Shaping a minibinder against FlgN

The target is the FlgN protein from Clostridia, possibly one domain of it: MLESGETSGLHPGEEFNHIHRQERKPVKSELRRLGEQRKILWQRYYALVAEQHRLLTLGSLEELGAVLDRKDEVIGELEELEKRWEYLREGQAPGDGDYSGELEALEGEIRALVEQVGETERASLEVAGRLRDQIMDKLAEVQQARQLFTAYGAPDCPVQGAFLDKAR

The starting binder has 65 residues: MSIFREFIEEAFSGDLDEDEKALIMLFTINFYIFMIRKRRPKFEKLAKLSDSGEYDEEFEKKKKQ

The site is a long, mostly helical surface. Target L139 and R146 lie at one end, L61, L68 and I135 in the middle, and W42, I75 and E79 at the other end. The binder lays its second helix along it. Nothing here is measured: structures and outcomes alike are computed predictions.

Each round starts from the best design so far. Substitutions always name binder residues, in the second helix unless placed elsewhere.

Do D19F, R37Q and K42Y make the association less stable? Yes, predicted stability falls. F19 gives up a salt bridge to target R146 for broader packing, and Q37 still touches target L125. Y42 keeps target I75 but loses E79, an acid that plausibly prefers lysine.

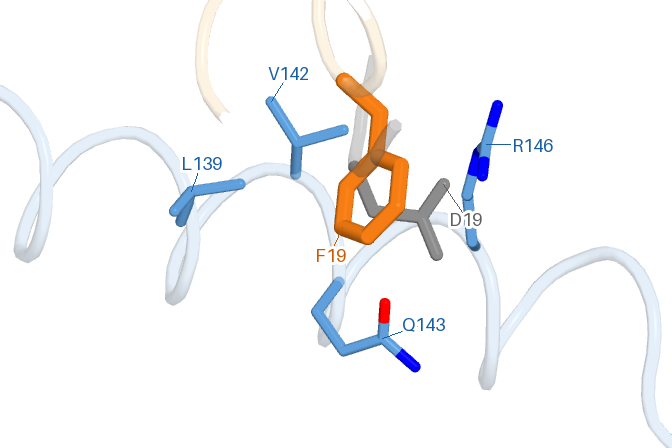
D19F, with the old side chain gray, the new one orange, and target L139, V142, Q143 and R146 blue. The close-ups each come from a single predicted structure, whose polar contacts are dashed; only those that persist from model to model count as bonds in the text.

Is the D19S, L26E, F43M variant worth pursuing? No, it is predicted to bind worse. S19 reaches target R146 by a hydrogen bond instead of a salt bridge, and E26 loses target I135. M43 leaves target V114, V117 and G118 for Y45 and I75. Lost hydrophobic packing is a likely cost.

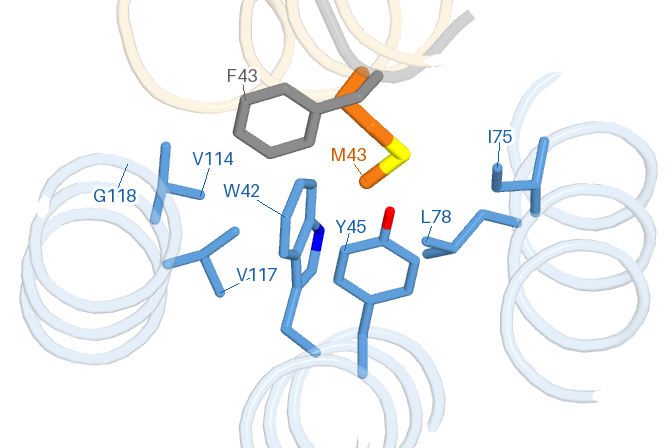
F43M among target W42, Y45, I75, V114, V117 and G118.

Is the I29N, Y32R, R37H variant worse than the best design so far? Yes, its predicted binding is far worse, and it cannot be placed reliably on the target. Binder I29 and Y32 normally cover hydrophobic target residues, including I135 and L64, which asparagine and arginine probably suit poorly.

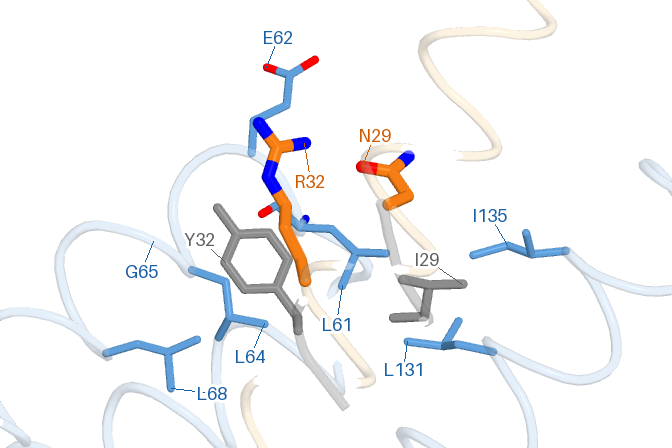
Y32R and I29N with target L61, L64, L68, L131 and I135.

What would you anticipate from M25F, L46E and S50N? A decline in predicted binding. The binder shifts, and although F25 adds target L61, neither E46 nor N50 holds a contact. Binder L46 ordinarily rests against target W42, I75, L78 and E79, so glutamate probably meets both greasy surroundings and a like charge.

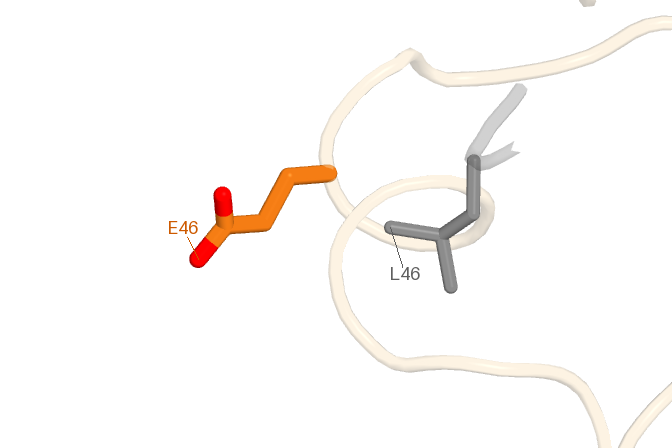
L46E, with the old binder laid onto the new pose.

Good or bad for binding: E18H, L23Q and L49I? Neither, by prediction. Despite a shifted pose, Q23 keeps target L139 and I49 keeps target E82, while H18 gives up only glancing contacts. These positions seem tolerant, but a tie is not carried forward.

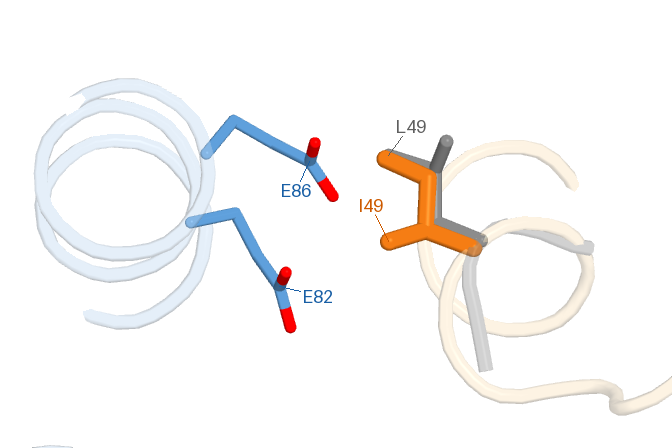
L49I beside target E82 and E86.

Does the M25R, L46F, L49Q variant at least match the best design so far? No, it is predicted to fall short. R25 gains a hydrogen bond to the backbone of target G59, while Q49 only grazes target E82. F46 keeps leucine's partners, but the pose shifts and binder K42 loses target I75 and E79. The larger ring may crowd this patch.

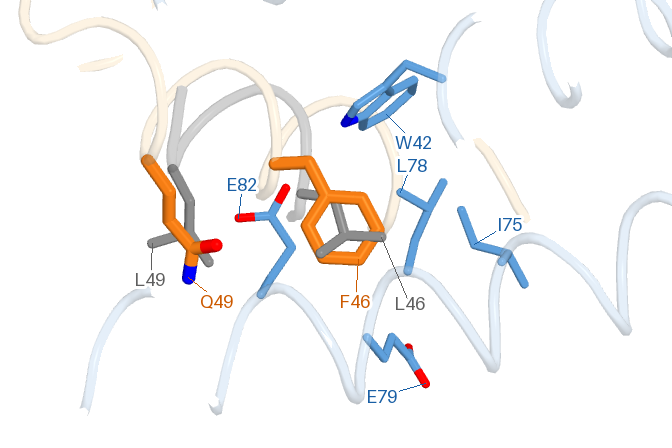
L46F and L49Q with target W42, I75, L78, E79 and E82.

Do R37Q and the third-helix substitution E58Y destabilize the association? No, modelled stability is about the same. Glutamine lies against target L125 as arginine does, suggesting that this contact needs no charge. Binder position 58 has no lasting partner either way.

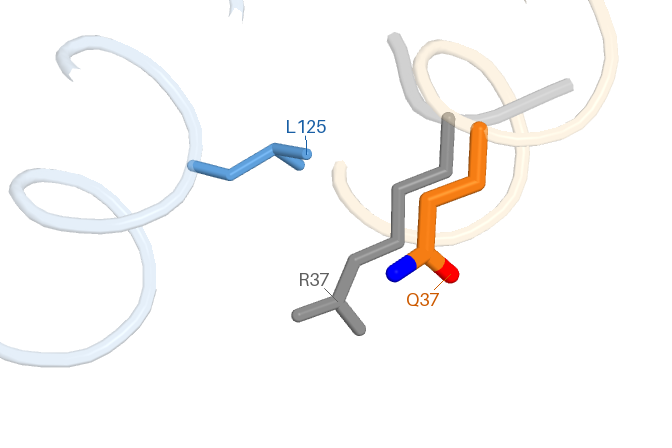
R37Q beside target L125.

Are M25K, Y32H and the loop substitution Y55Q worth pursuing? No, computed binding is worse. K25 exchanges target I135 for L61, and Q55 stays off the interface. H32 keeps target L64 and L68 but loses both packing and a backbone hydrogen bond with L61, perhaps because histidine lacks tyrosine's reach.

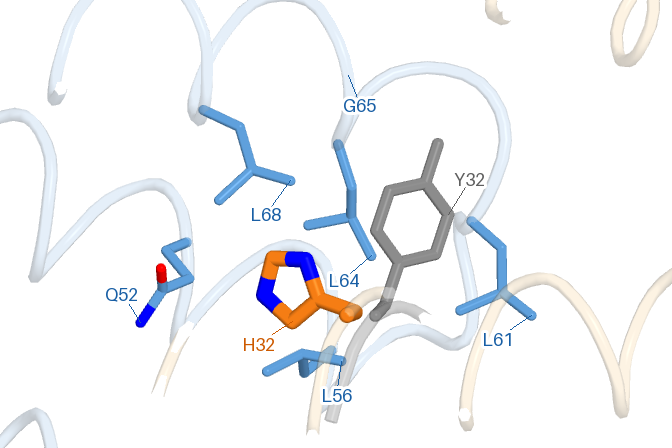
Y32H with target L61, L64, G65 and L68.

Does the Y32I, I33L, L49R variant bind worse than the best design so far? Yes, far worse in the prediction. L33 adds target L125 and R49 forms a salt bridge with target E86, but I32 loses target L68 and the hydrogen bond to L61. Suspicion again falls on removing tyrosine, though that change is not isolated.

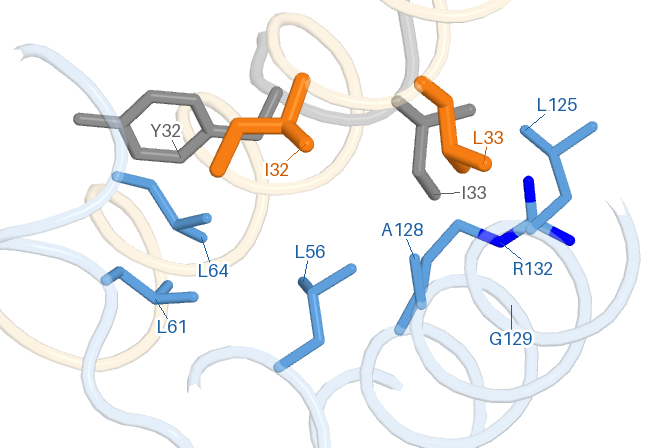
Y32I and I33L with target L61, L64, L125, A128 and R132.

What should follow from Y55Q in the loop and F59M in the third helix? Essentially no change in predicted binding. Neither position engages the target steadily, before or after. This suggests that the earlier decline involving Y55Q comes from M25K, Y32H or both.

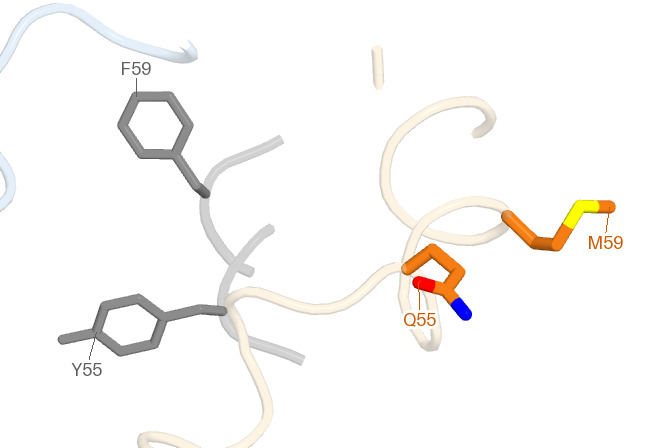
Y55Q and F59M, with the old binder laid onto the new pose.

Are D19T and the third-helix substitution K62P good or bad for binding? Neither, as modelled. T19 replaces the salt bridge to target R146 with a hydrogen bond, and P62 loses only a faint touch on target E90. That salt bridge appears dispensable.

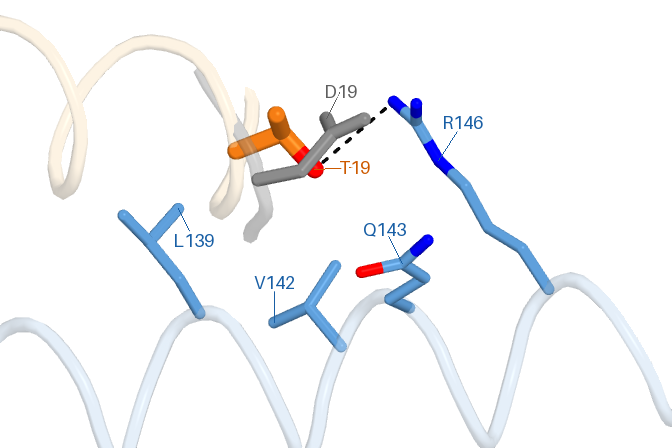
D19T with target L139, V142, Q143 and R146.

Can a variant with K42D, Y55H in the loop and K62R in the third helix equal the best design so far? No, predicted binding falls short. H55 and R62 have no steady partners. D42 loses target I75 and E79 and the binder shifts, consistent with repulsion between the two acids.

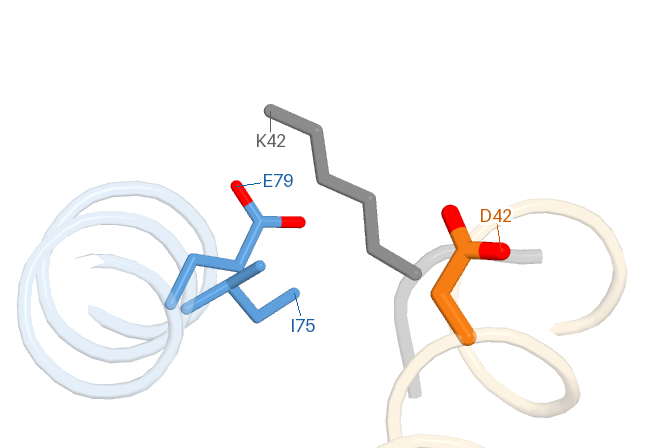
K42D beside target I75 and E79.

Do D19E, M25R and I36L make the association less stable? No, it is predicted to become more stable, and all three are carried forward. The longer E19 keeps the salt bridge to target R146 and adds a hydrogen bond to Q143. R25 retains target I135 while adding L61 and a hydrogen bond to the G59 backbone. L36 keeps target L125 but loses Q52, and binder R5 gains a salt bridge to target D69. Credit cannot be divided, and M25R also appears in a losing round.

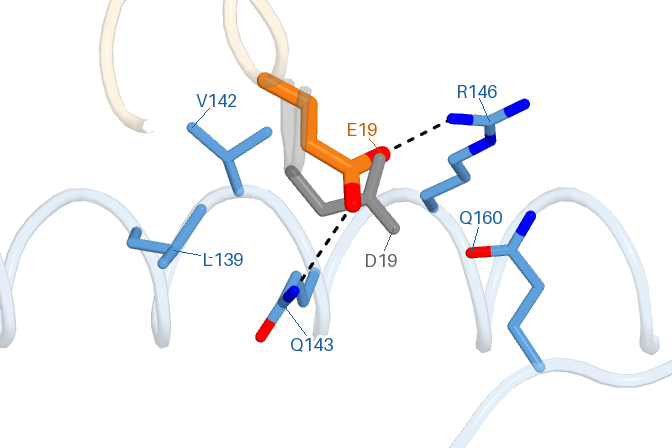
D19E with target L139, V142, Q143 and R146.

Is L49N worth pursuing together with the loop substitutions Y55W and D56H? Not for binding, which is predicted to be unchanged. Binder position 49 only brushes the target with either side chain, and W55 finds no partner. H56 loses a salt bridge to target R89 at no apparent net cost.

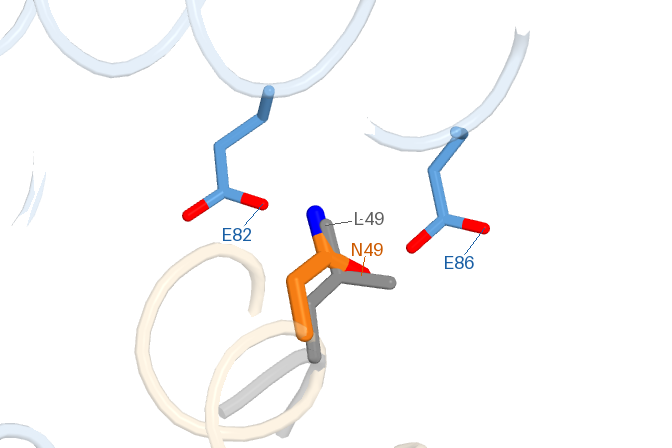
L49N beside target E82 and E86.

Do the first-helix substitution R5H and the second-helix S50A worsen the best design so far? No, computed binding is equivalent. H5 holds target D69 through a hydrogen bond in place of a salt bridge. A50 settles against target W42, which serine only skims.

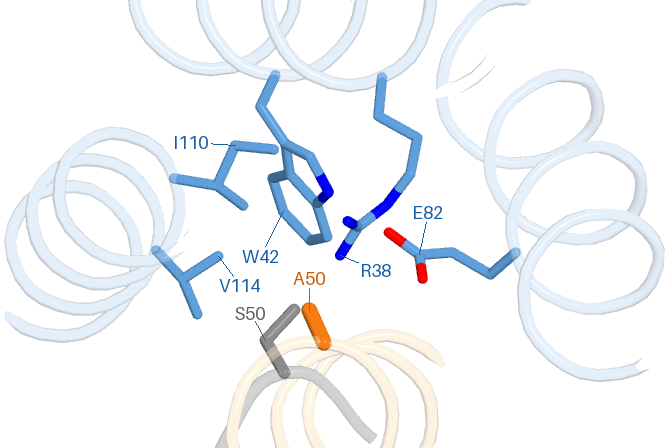
S50A with target R38, W42, E82, I110 and V114.

What would you expect from I8V in the first helix, along with A22E and I29L? A large decline in predicted binding. V8 remains marginal. E22 gains a salt bridge to target K138 but puts a charge against hydrophobic L139. L29 exchanges target I135 for L131, while binder R25, T28 and I33 each lose a contact. The charge or the altered central packing could be responsible.

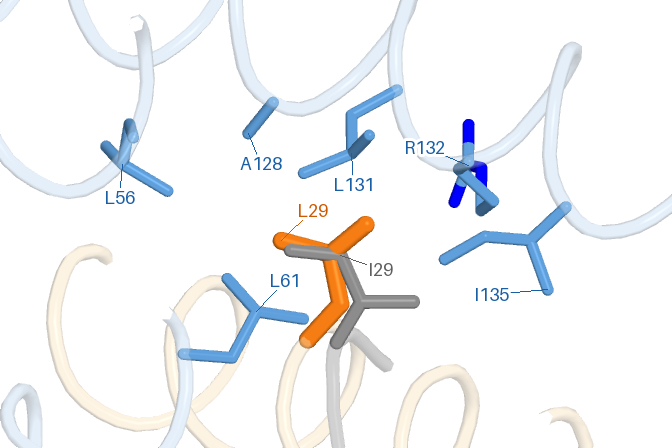
I29L with target L61, A128, L131, R132 and I135.

Good or bad for binding: A22I and L46V? Good, by prediction, and both are carried forward. Where alanine touches only target L139, I22 also reaches K138 and V142. The smaller V46 keeps all four of leucine's partners. Binder D17 and K45 gain salt bridges to target R146 and E79, while binder R5 loses its contacts. Fuller packing by I22 is a plausible cause, but the pair is tested together.

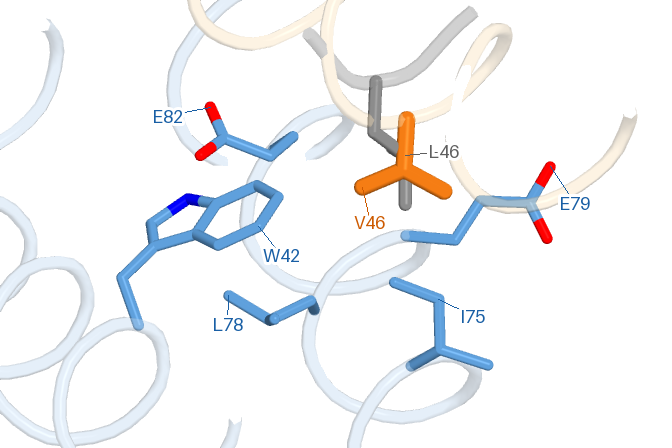
L46V with target W42, I75, L78, E79 and E82.

With F12H in the first helix, plus L23A and S50A, does the binder clear the bar set by the best design so far? Yes, it is predicted to match it. Binder position 12 stays out of steady contact, and A23 largely withdraws from target L139. A50 loses a backbone hydrogen bond with target R38 but keeps W42 and E82. The lost contacts seem minor.

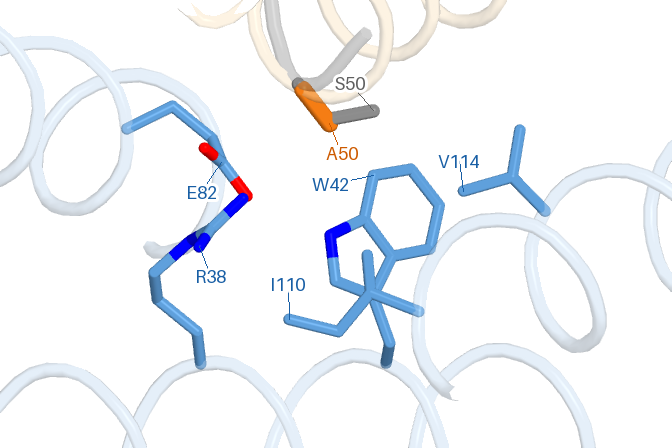
S50A near target R38, W42 and E82.

Do the loop substitution M1N and the helical L49Y and S50A destabilize the association? No, modelled stability is about the same. N1 lets go of target G65 and D69, Y49 adds target K83, and A50 keeps only target W42. These changes may be small or may cancel.

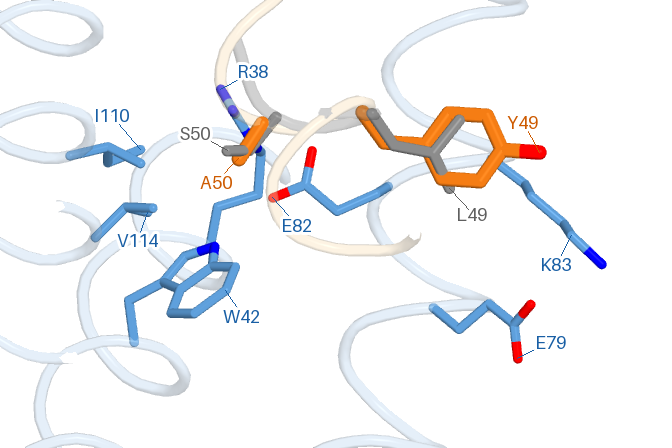
S50A and L49Y with target R38, W42, E82 and K83.

The best design overall carries D19E, A22I, M25R, I36L and L46V, and is predicted to bind better than the start: MSIFREFIEEAFSGDLDEEEKILIRLFTINFYIFMLRKRRPKFEKVAKLSDSGEYDEEFEKKKKQ

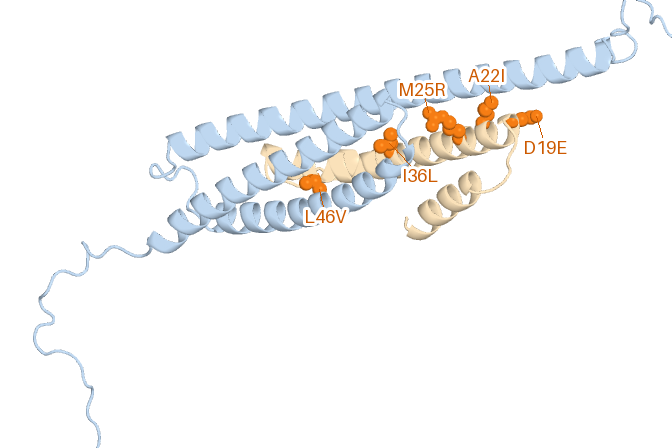
The final complex, with the target pale blue, the binder pale orange, and side chains that differ from the start as orange spheres.

The predictions favor a long helix with a hydrophobic face and charged partners alongside it, though each positional preference is inferred from grouped substitutions. At the center, they favor keeping binder I29 against target A128 and I135, and binder Y32, whose ring covers target L61, L64 and L68 while it hydrogen bonds to the backbone. Every variant replacing either fares worse. Binder L26, L36 and F43 extend this face.

Toward target R146, the predictions favor glutamate at binder position 19, a branched hydrophobic residue at 22, and arginine at 25 reaching target G59. Toward target W42 and E79, they favor lysine at binder position 42 and a compact aliphatic residue at 46. They disfavor variants with acids at binder positions 22, 26, 42 or 46, or aromatic rings at 42 or 46. Binder positions 23, 37, 49 and 50, and those tried beyond the second helix, appear to tolerate change without offering a predicted gain.